Tuning a nanobody against an AraC/XylS-type protein

The target is an HTH araC/xylS-type domain-containing protein from Novibacillus thermophilus, possibly a single domain of it: MYPLDVQYKQFVDVQLYNSYRLLQELFDDDVMAITSKLDEKKEDQKNWMIERAEAYIQEYYTSNIKAYEVADVINVSPNYFSYLFKQKTGKKFNEYVNQLRVEEAKSLLVETPFKVSEISEQVGFQEYKYFAEVFKSLLVSRPRLIAI

The starting binder is a 125-residue nanobody: DVQLVESGGGLVNPGGSLRLSCAASGRTVSSYSMGWFRQAPGKEREFVVAIRKRPGGYDAVSLEGRFTISRDNAKNTVYLQINSLRPEDTAVYYCASGGPGGAGAGILERYYDYWGQGTLVTVSS

Here is the predicted structure of the unmutated complex.
Amino acid sequence: MYPLDVQYKQFVDVQLYNSYRLLQELFDDDVMAITSKLDEKKEDQKNWMIERAEAYIQEYYTSNIKAYEVADVINVSPNYFSYLFKQKTGKKFNEYVNQLRVEEAKSLLVETPFKVSEISEQVGFQEYKYFAEVFKSLLVSRPRLIAI
Amino acid sequence: DVQLVESGGGLVNPGGSLRLSCAASGRTVSSYSMGWFRQAPGKEREFVVAIRKRPGGYDAVSLEGRFTISRDNAKNTVYLQINSLRPEDTAVYYCASGGPGGAGAGILERYYDYWGQGTLVTVSS
């Protein structure tokens, strides 16, 4: 036979149980708030790292720059750089560089007497055949830009 | 405070040669792209030659093979050698300095931040 203490103890245990649930919910909310702030700081750091990478590329795209050199500039591994750069810019490193080189090549074709082969070299292409492929691809493969 | 001072201009005979100097201060010529432009009377300024700072080195680009650029890092000076002078080379010659990599190919004026006052070269006709 359970005495009156058992019923009173059950009532106290139910209140204590509800108090634990309330404390757990408040703790979970605080953890979620801290986690959200930490995630925001990480995203800001990633954005700043890619801005640094873009600034380096904008300065040196007419040189023979490599993805691993840019990764070194921002102090990350080449594999992580390739992932993060694509995620943040929407383009692979080589695509991004080639677009900058082609835009410079267009300006040089209009504004200077240099031959097409000379311009290809001056904007940073190692092989003329590759320049010709990229140049044609970027002029044709952007129907969205043409339609606007 | 960056200053570029050109010298060595003057009157020369056709077929001759001339060396122009550009003394730089406030900027080390070995750390930046350096170029030469010229402006003939009534014409737009045009590119002549540049030496470009690159990651791990330098390269040069010229309008024609008779224009050569060199530098003396100890004197912080850049030189333009003009060979086989022609009357159409008559112009004011300007020294210019751009960023370390030089945005773009270093051929267009808009990539150069600092300019000298110019030195006049007259090739007799």

The site spans two largely helical stretches of the target. One offers E59, Y60, T62 and S63. The other offers polar E104, S107, E111 and Q122 alongside hydrophobic L108 and F114. The nanobody meets them mainly through CDR3, helped by CDR2 and the framework.

All structures and changes in affinity here are computer predictions, with nothing measured. Numbering runs sequentially along each chain, without an antibody scheme. Each round mutates the baseline, the best nanobody so far, beginning with the starting sequence.

1. What does L108Q do in CDR3? Predicted affinity decreases sharply. The nanobody's L108 rests against the target's own L108 and its E111, whereas the glutamine variant has no reliable docked position. A polar amide is probably a poor substitute for leucine against this partly hydrophobic surface.

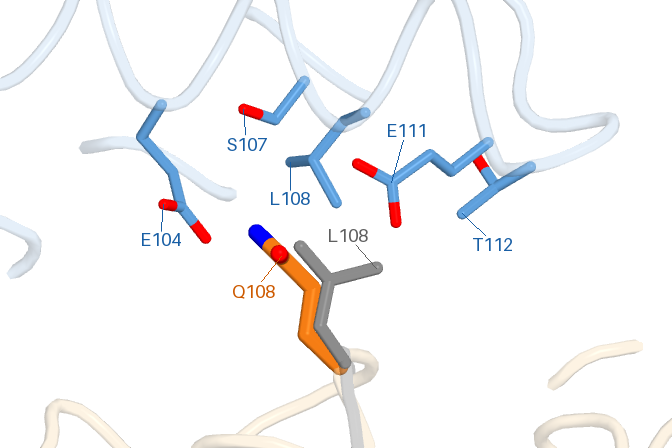
L108Q overlaid on the baseline pose near target L108 and E111, with the old side chain gray, the new one orange and target residues blue. Only one of the repeated predictions is pictured each time, with dashes for its possible hydrogen bonds; only those that persist from model to model count as bonds in the text.

2. How does the nanobody fare with R54E in CDR2 and Y111R in CDR3? The pair brings a large decrease in predicted affinity. In the baseline, R54 hydrogen-bonds to target T62 and S63 and leans on T62, while Y111 hydrogen-bonds to and lies against target E104. The variant cannot be placed with confidence, and this round alone cannot separate the two mutations.

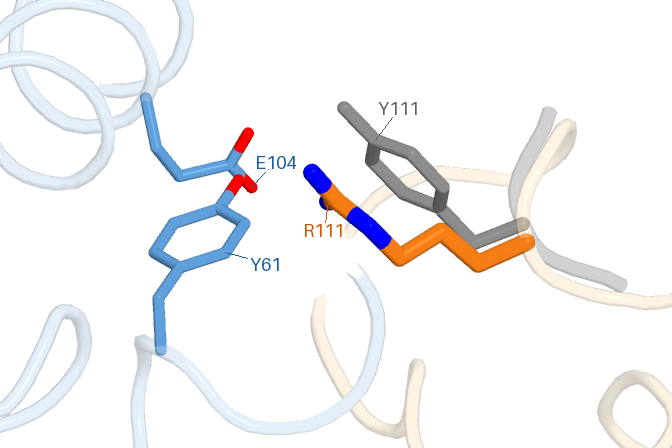
Y111R overlaid on the baseline pose, with target Y61 and E104.

3. What follows from I107Y in CDR3? Predicted affinity decreases steeply. The isoleucine nestles among target L108, F114 and Q122, and with tyrosine no dependable complex emerges. The ring and its hydroxyl may be too bulky or too polar for that space.

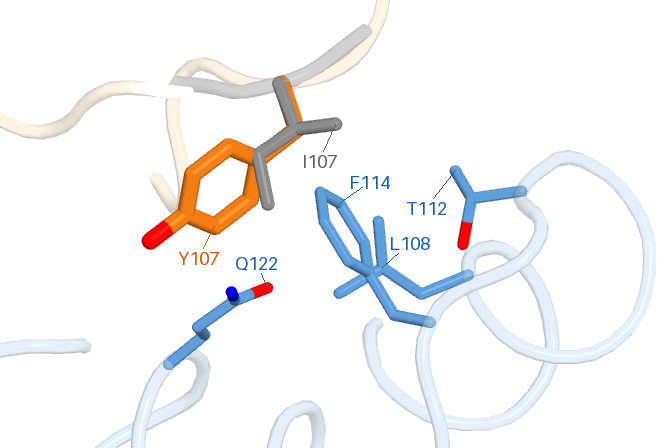
I107Y with target L108, T112, F114 and Q122.

4. And A103H, earlier in the same loop? Predicted affinity decreases. The alanine only grazes target Q58 and E59, and the histidine variant's placement is uncertain. So little contact is at stake that it does not explain the result, though a larger side chain could disturb this glycine-rich stretch.

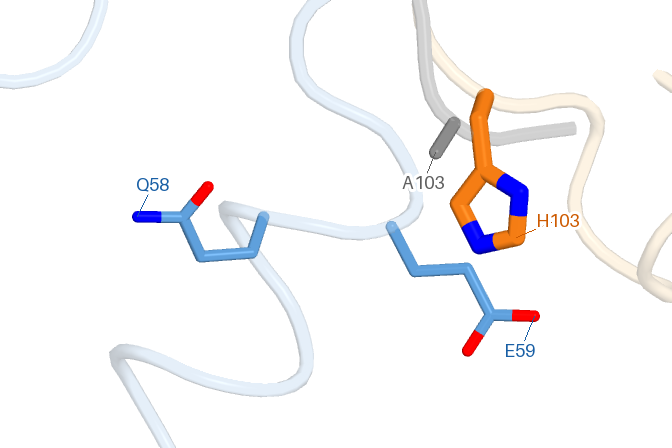
A103H overlaid on the baseline pose, beside target Q58 and E59.

5. What comes of combining I107L and E109P in CDR3? Predicted affinity increases. Leucine sits against the same target residues as isoleucine did: L108, F114 and Q122. Position 109 has no lasting contact before or after, and the nanobody's R54 stops leaning on target T62 but keeps its hydrogen bonds. These contacts do not account for the gain. Leucine might fit more comfortably, or proline might steady the loop, but neither is tested alone. Both mutations enter the baseline.

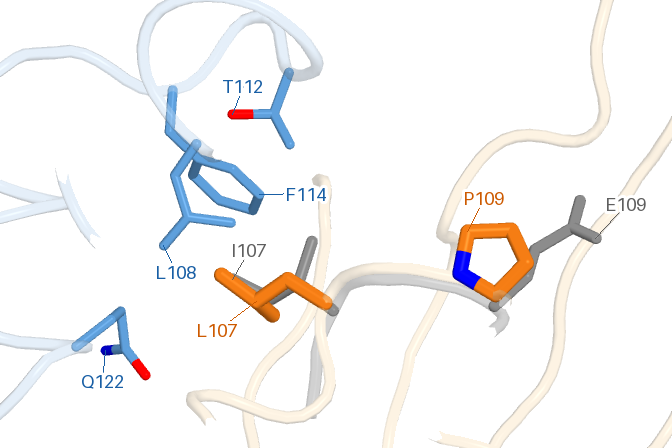
I107L and E109P, with target L108, T112, F114 and Q122.

6. How do R54E and Y111R perform on this updated baseline? Again, predicted affinity decreases greatly. The baseline's R54 hydrogen-bonds to target T62 and S63, and its Y111 engages target E104, but the variant finds no convincing pose. The changes at 107 and 109 do not make the pair tolerable, and responsibility remains unresolved.

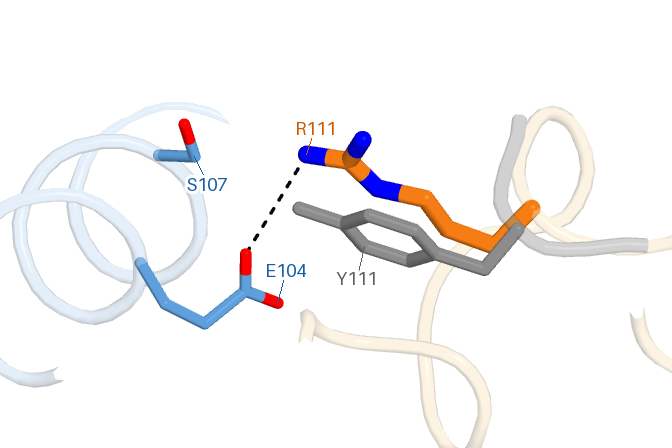
Y111R with target E104 and S107.

7. What is the effect of L108E in CDR3? There is a steep decrease in predicted affinity. Leucine's fit against target L108 and E111 gives way to an unresolved binding pose. Glutamate may be repelled by target E111, but neutral glutamine also does badly, so lost hydrophobic packing is the simpler inference.

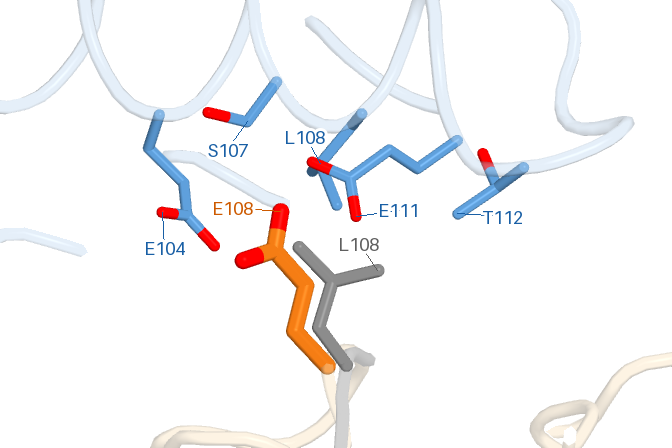
L108E overlaid on the baseline pose, near target S107, L108 and E111.

8. What happens when CDR3 takes both G101P and G104H? Predicted affinity decreases. The backbone of G101 hydrogen-bonds to target E59, and that of G104 to target T62, whereas the replacements merely brush those residues. Proline has no backbone NH to donate, and both new residues restrict shapes that glycine can adopt. Either or both could be responsible.

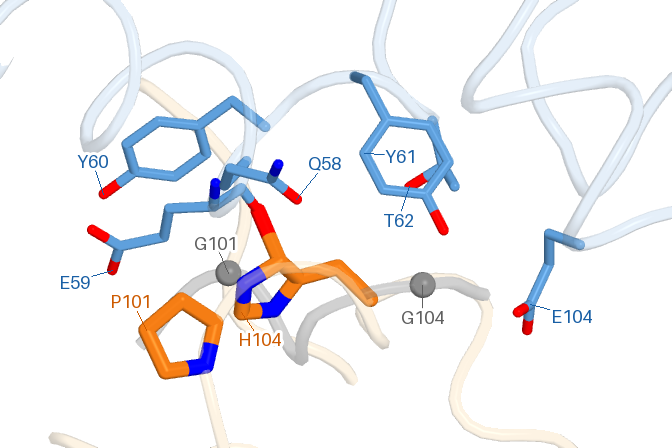
G101P and G104H, with target E59, Y60, Y61 and T62.

9. Where does R52S in CDR2, together with L107Y in CDR3, leave the design? Its predicted affinity decreases by a wide margin. The baseline's R52 hydrogen-bonds to target Q122, and its L107 lies against target L108, F114 and Q122. No trustworthy pose remains for the variant. Round 3 makes tyrosine a suspect, but the shorter serine may cost something too.

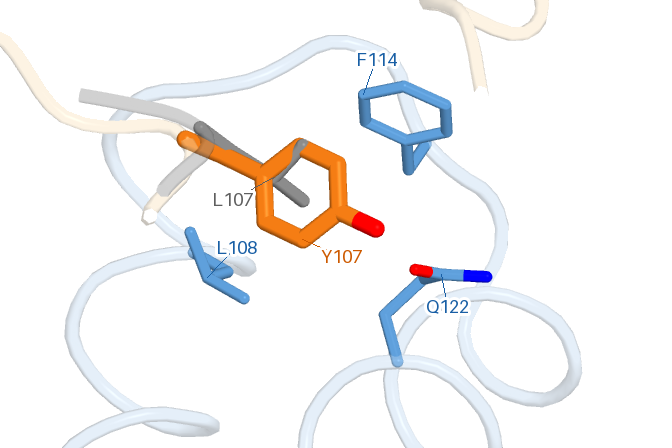
L107Y overlaid on the baseline pose, among target L108, F114 and Q122.

10. What does R54E do by itself? It produces a large decrease in predicted affinity. Arginine supplies CDR2's hydrogen bonds to target T62 and S63, and with glutamate the docking becomes unreliable. Glutamate is shorter, cannot donate those bonds when charged, and brings negative charge to an already acidic site. This mutation could suffice to explain rounds 2 and 6.

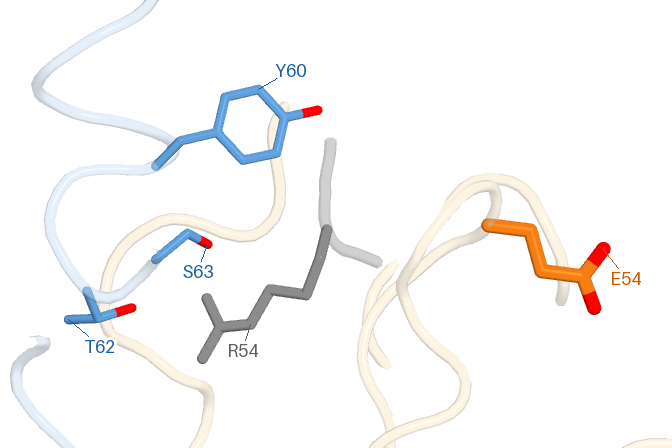
R54E overlaid on the baseline pose, beside target Y60, T62 and S63.

11. How does R110S in CDR3 compare with the baseline? Predicted affinity decreases. Arginine hydrogen-bonds to target S107 and forms a salt bridge with target E111, while serine holds no steady contact. Elsewhere, the nanobody's K53 gains a salt bridge to target E59 and its P55 settles against target S63, but its G101 loses the backbone bond to E59. The new contacts apparently cannot make up for the losses.

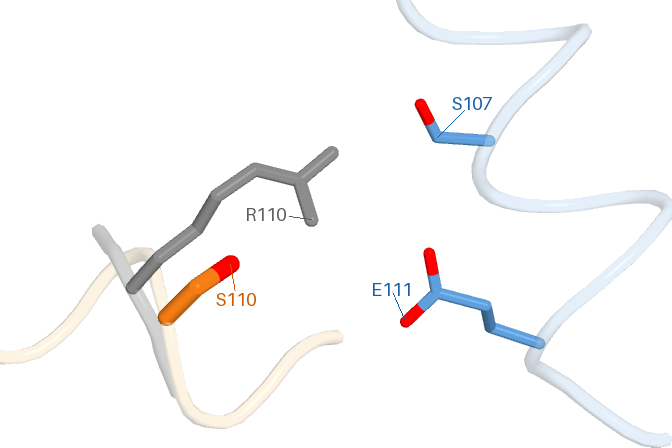
R110S with target S107 and E111.

12. What about L108N in CDR3? Predicted affinity decreases heavily. Leucine's contacts with target L108 and E111 again give way to a complex that cannot be modelled with confidence. Glutamine, glutamate and asparagine differ in length or charge yet share the outcome, which suggests a need for a hydrophobic side chain.

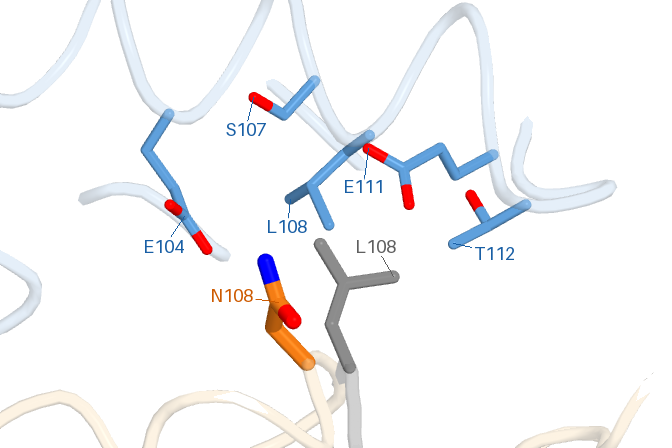
L108N overlaid on the baseline pose, near target S107, L108 and E111.

13. What results from G104S with R110K, both in CDR3? The decrease in predicted affinity is large. Glycine's backbone bond to target T62 disappears, and serine only skims target Y61, T62 and E104. Lysine keeps the positive charge but loses the salt bridge to target E111 and scarcely reaches target S107. New packing of the nanobody's P55 on target S63, and its L108 on target S107, does not compensate. Both mutated positions lose bonds, so neither can be singled out.

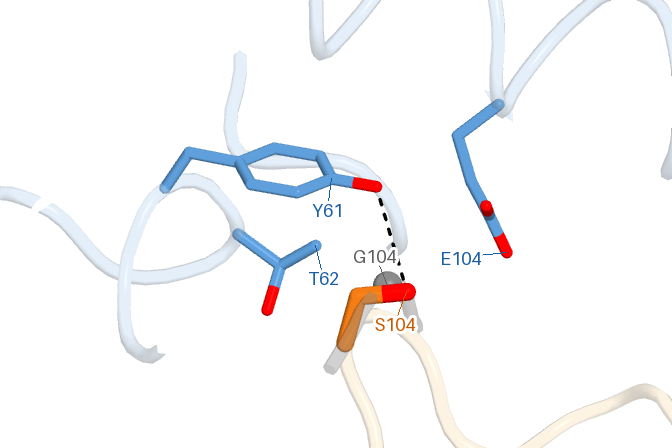
G104S with target Y61, T62 and E104.

14. How do R54H in CDR2 and A105P in CDR3 act together? Predicted affinity decreases substantially. Histidine rests on target S63 without arginine's hydrogen bonds to T62 and S63. Proline lies against target T62, E104 and L108, giving up alanine's backbone bond to target E104 and its contact with Q122. The neighbouring G104 also loses its bond to target T62. Although the nanobody's L108 now meets target T112 and its R110 gains a salt bridge to target E104, the lost hydrogen bonds seem to matter more. Each mutation's share is unknown.

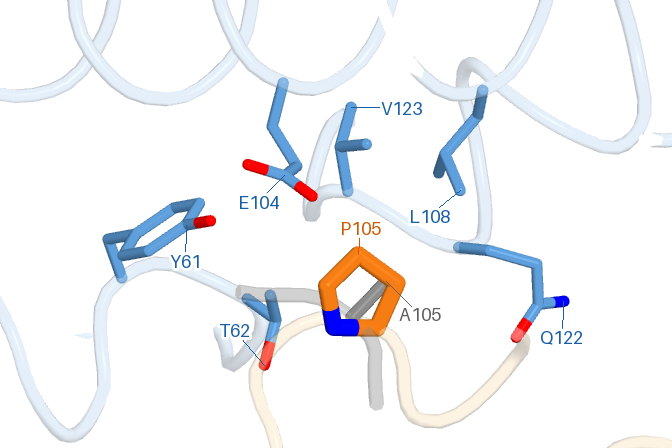
A105P with target T62, E104, L108 and Q122.

15. What is the outcome of G104F in CDR3? On its own, it decreases predicted affinity sharply. Glycine bonds to target T62 through its backbone, while the phenylalanine variant has no credible pose. Histidine and serine, each in a double mutant, also lack that bond. The loop probably needs glycine's small size or flexibility here.

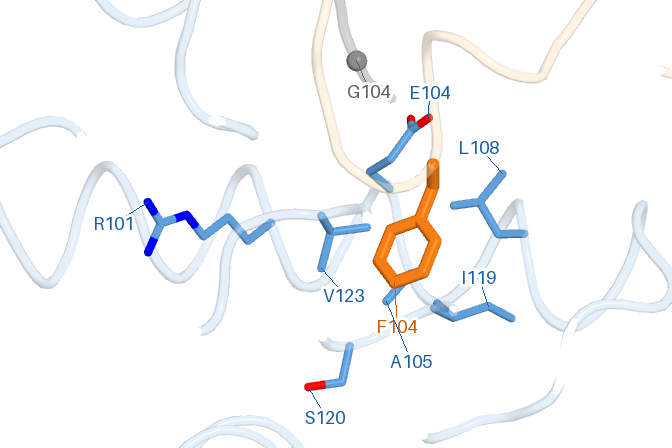
G104F overlaid on the baseline pose, near target R101, E104, L108 and V123.

16. What does R52T change in CDR2? Predicted affinity shows a large decrease. Arginine hydrogen-bonds to target Q122, and with threonine the nanobody's position is unsettled. Threonine can form hydrogen bonds but probably cannot reach that far, a limitation serine would share in round 9.

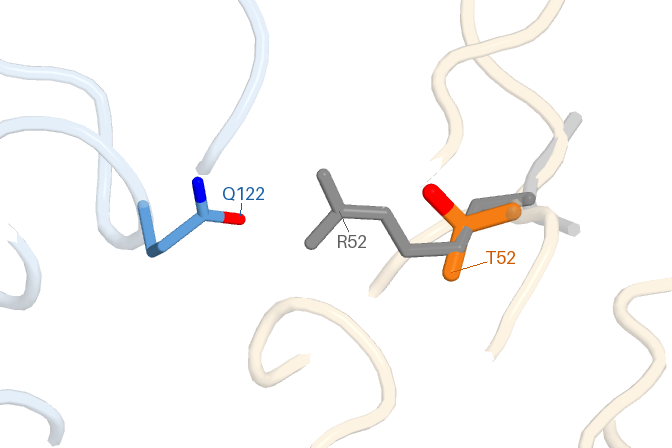
R52T with target Q122.

17. What does Y111R in CDR3 do alone? Predicted affinity increases. Tyrosine's hydrogen bond and packing against target E104 become a salt bridge with the same residue, and the complementary charge plausibly explains the gain. Together with round 10, this points to R54E as the harmful partner in rounds 2 and 6. Y111R joins the baseline.

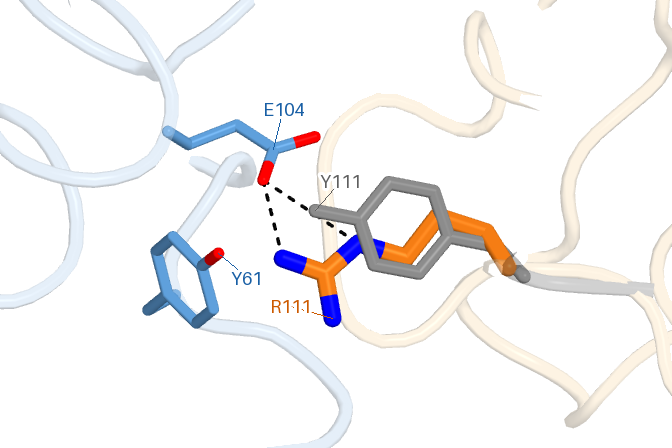
Y111R with target Y61 and E104.

The best design carries I107L, E109P and Y111R. Its predicted affinity is far higher than at the start, although confidence in the modelled interface is only moderate.

Its sequence is: DVQLVESGGGLVNPGGSLRLSCAASGRTVSSYSMGWFRQAPGKEREFVVAIRKRPGGYDAVSLEGRFTISRDNAKNTVYLQINSLRPEDTAVYYCASGGPGGAGAGLLPRRYDYWGQGTLVTVSS

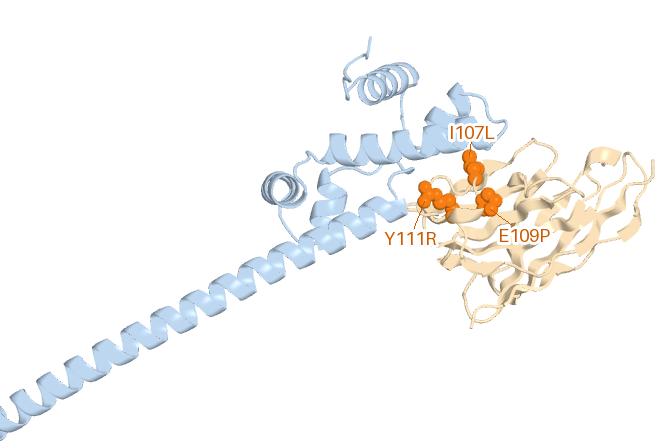
The final complex, with the target pale blue, the nanobody pale orange and side chains that differ from the start as orange spheres.

For this target, the predictions favor a hydrophobic core flanked by arginines. In CDR3, position 107 suits an aliphatic side chain against target L108, F114 and Q122, and position 108 suits leucine against target L108 and E111. Leucine at 107 and proline at 109 are favored as a pair. The nanobody's R110 reaches target S107 and E111, and its R111 pairs with target E104. In CDR2, R52 bonds to target Q122, and R54 to target T62 and S63.

The predictions also favor small residues from 101 to 105, whose backbone bonds to target E59, T62 and E104 in the final model. The nanobody's F47, P55, V61, L63 and P100 add packing, though none is tested by mutation. The changes to avoid are polar residues at 108, tyrosine at 107, added bulk at 103 or 104, glutamate at 54, and short replacements for the arginines at 52 and 110.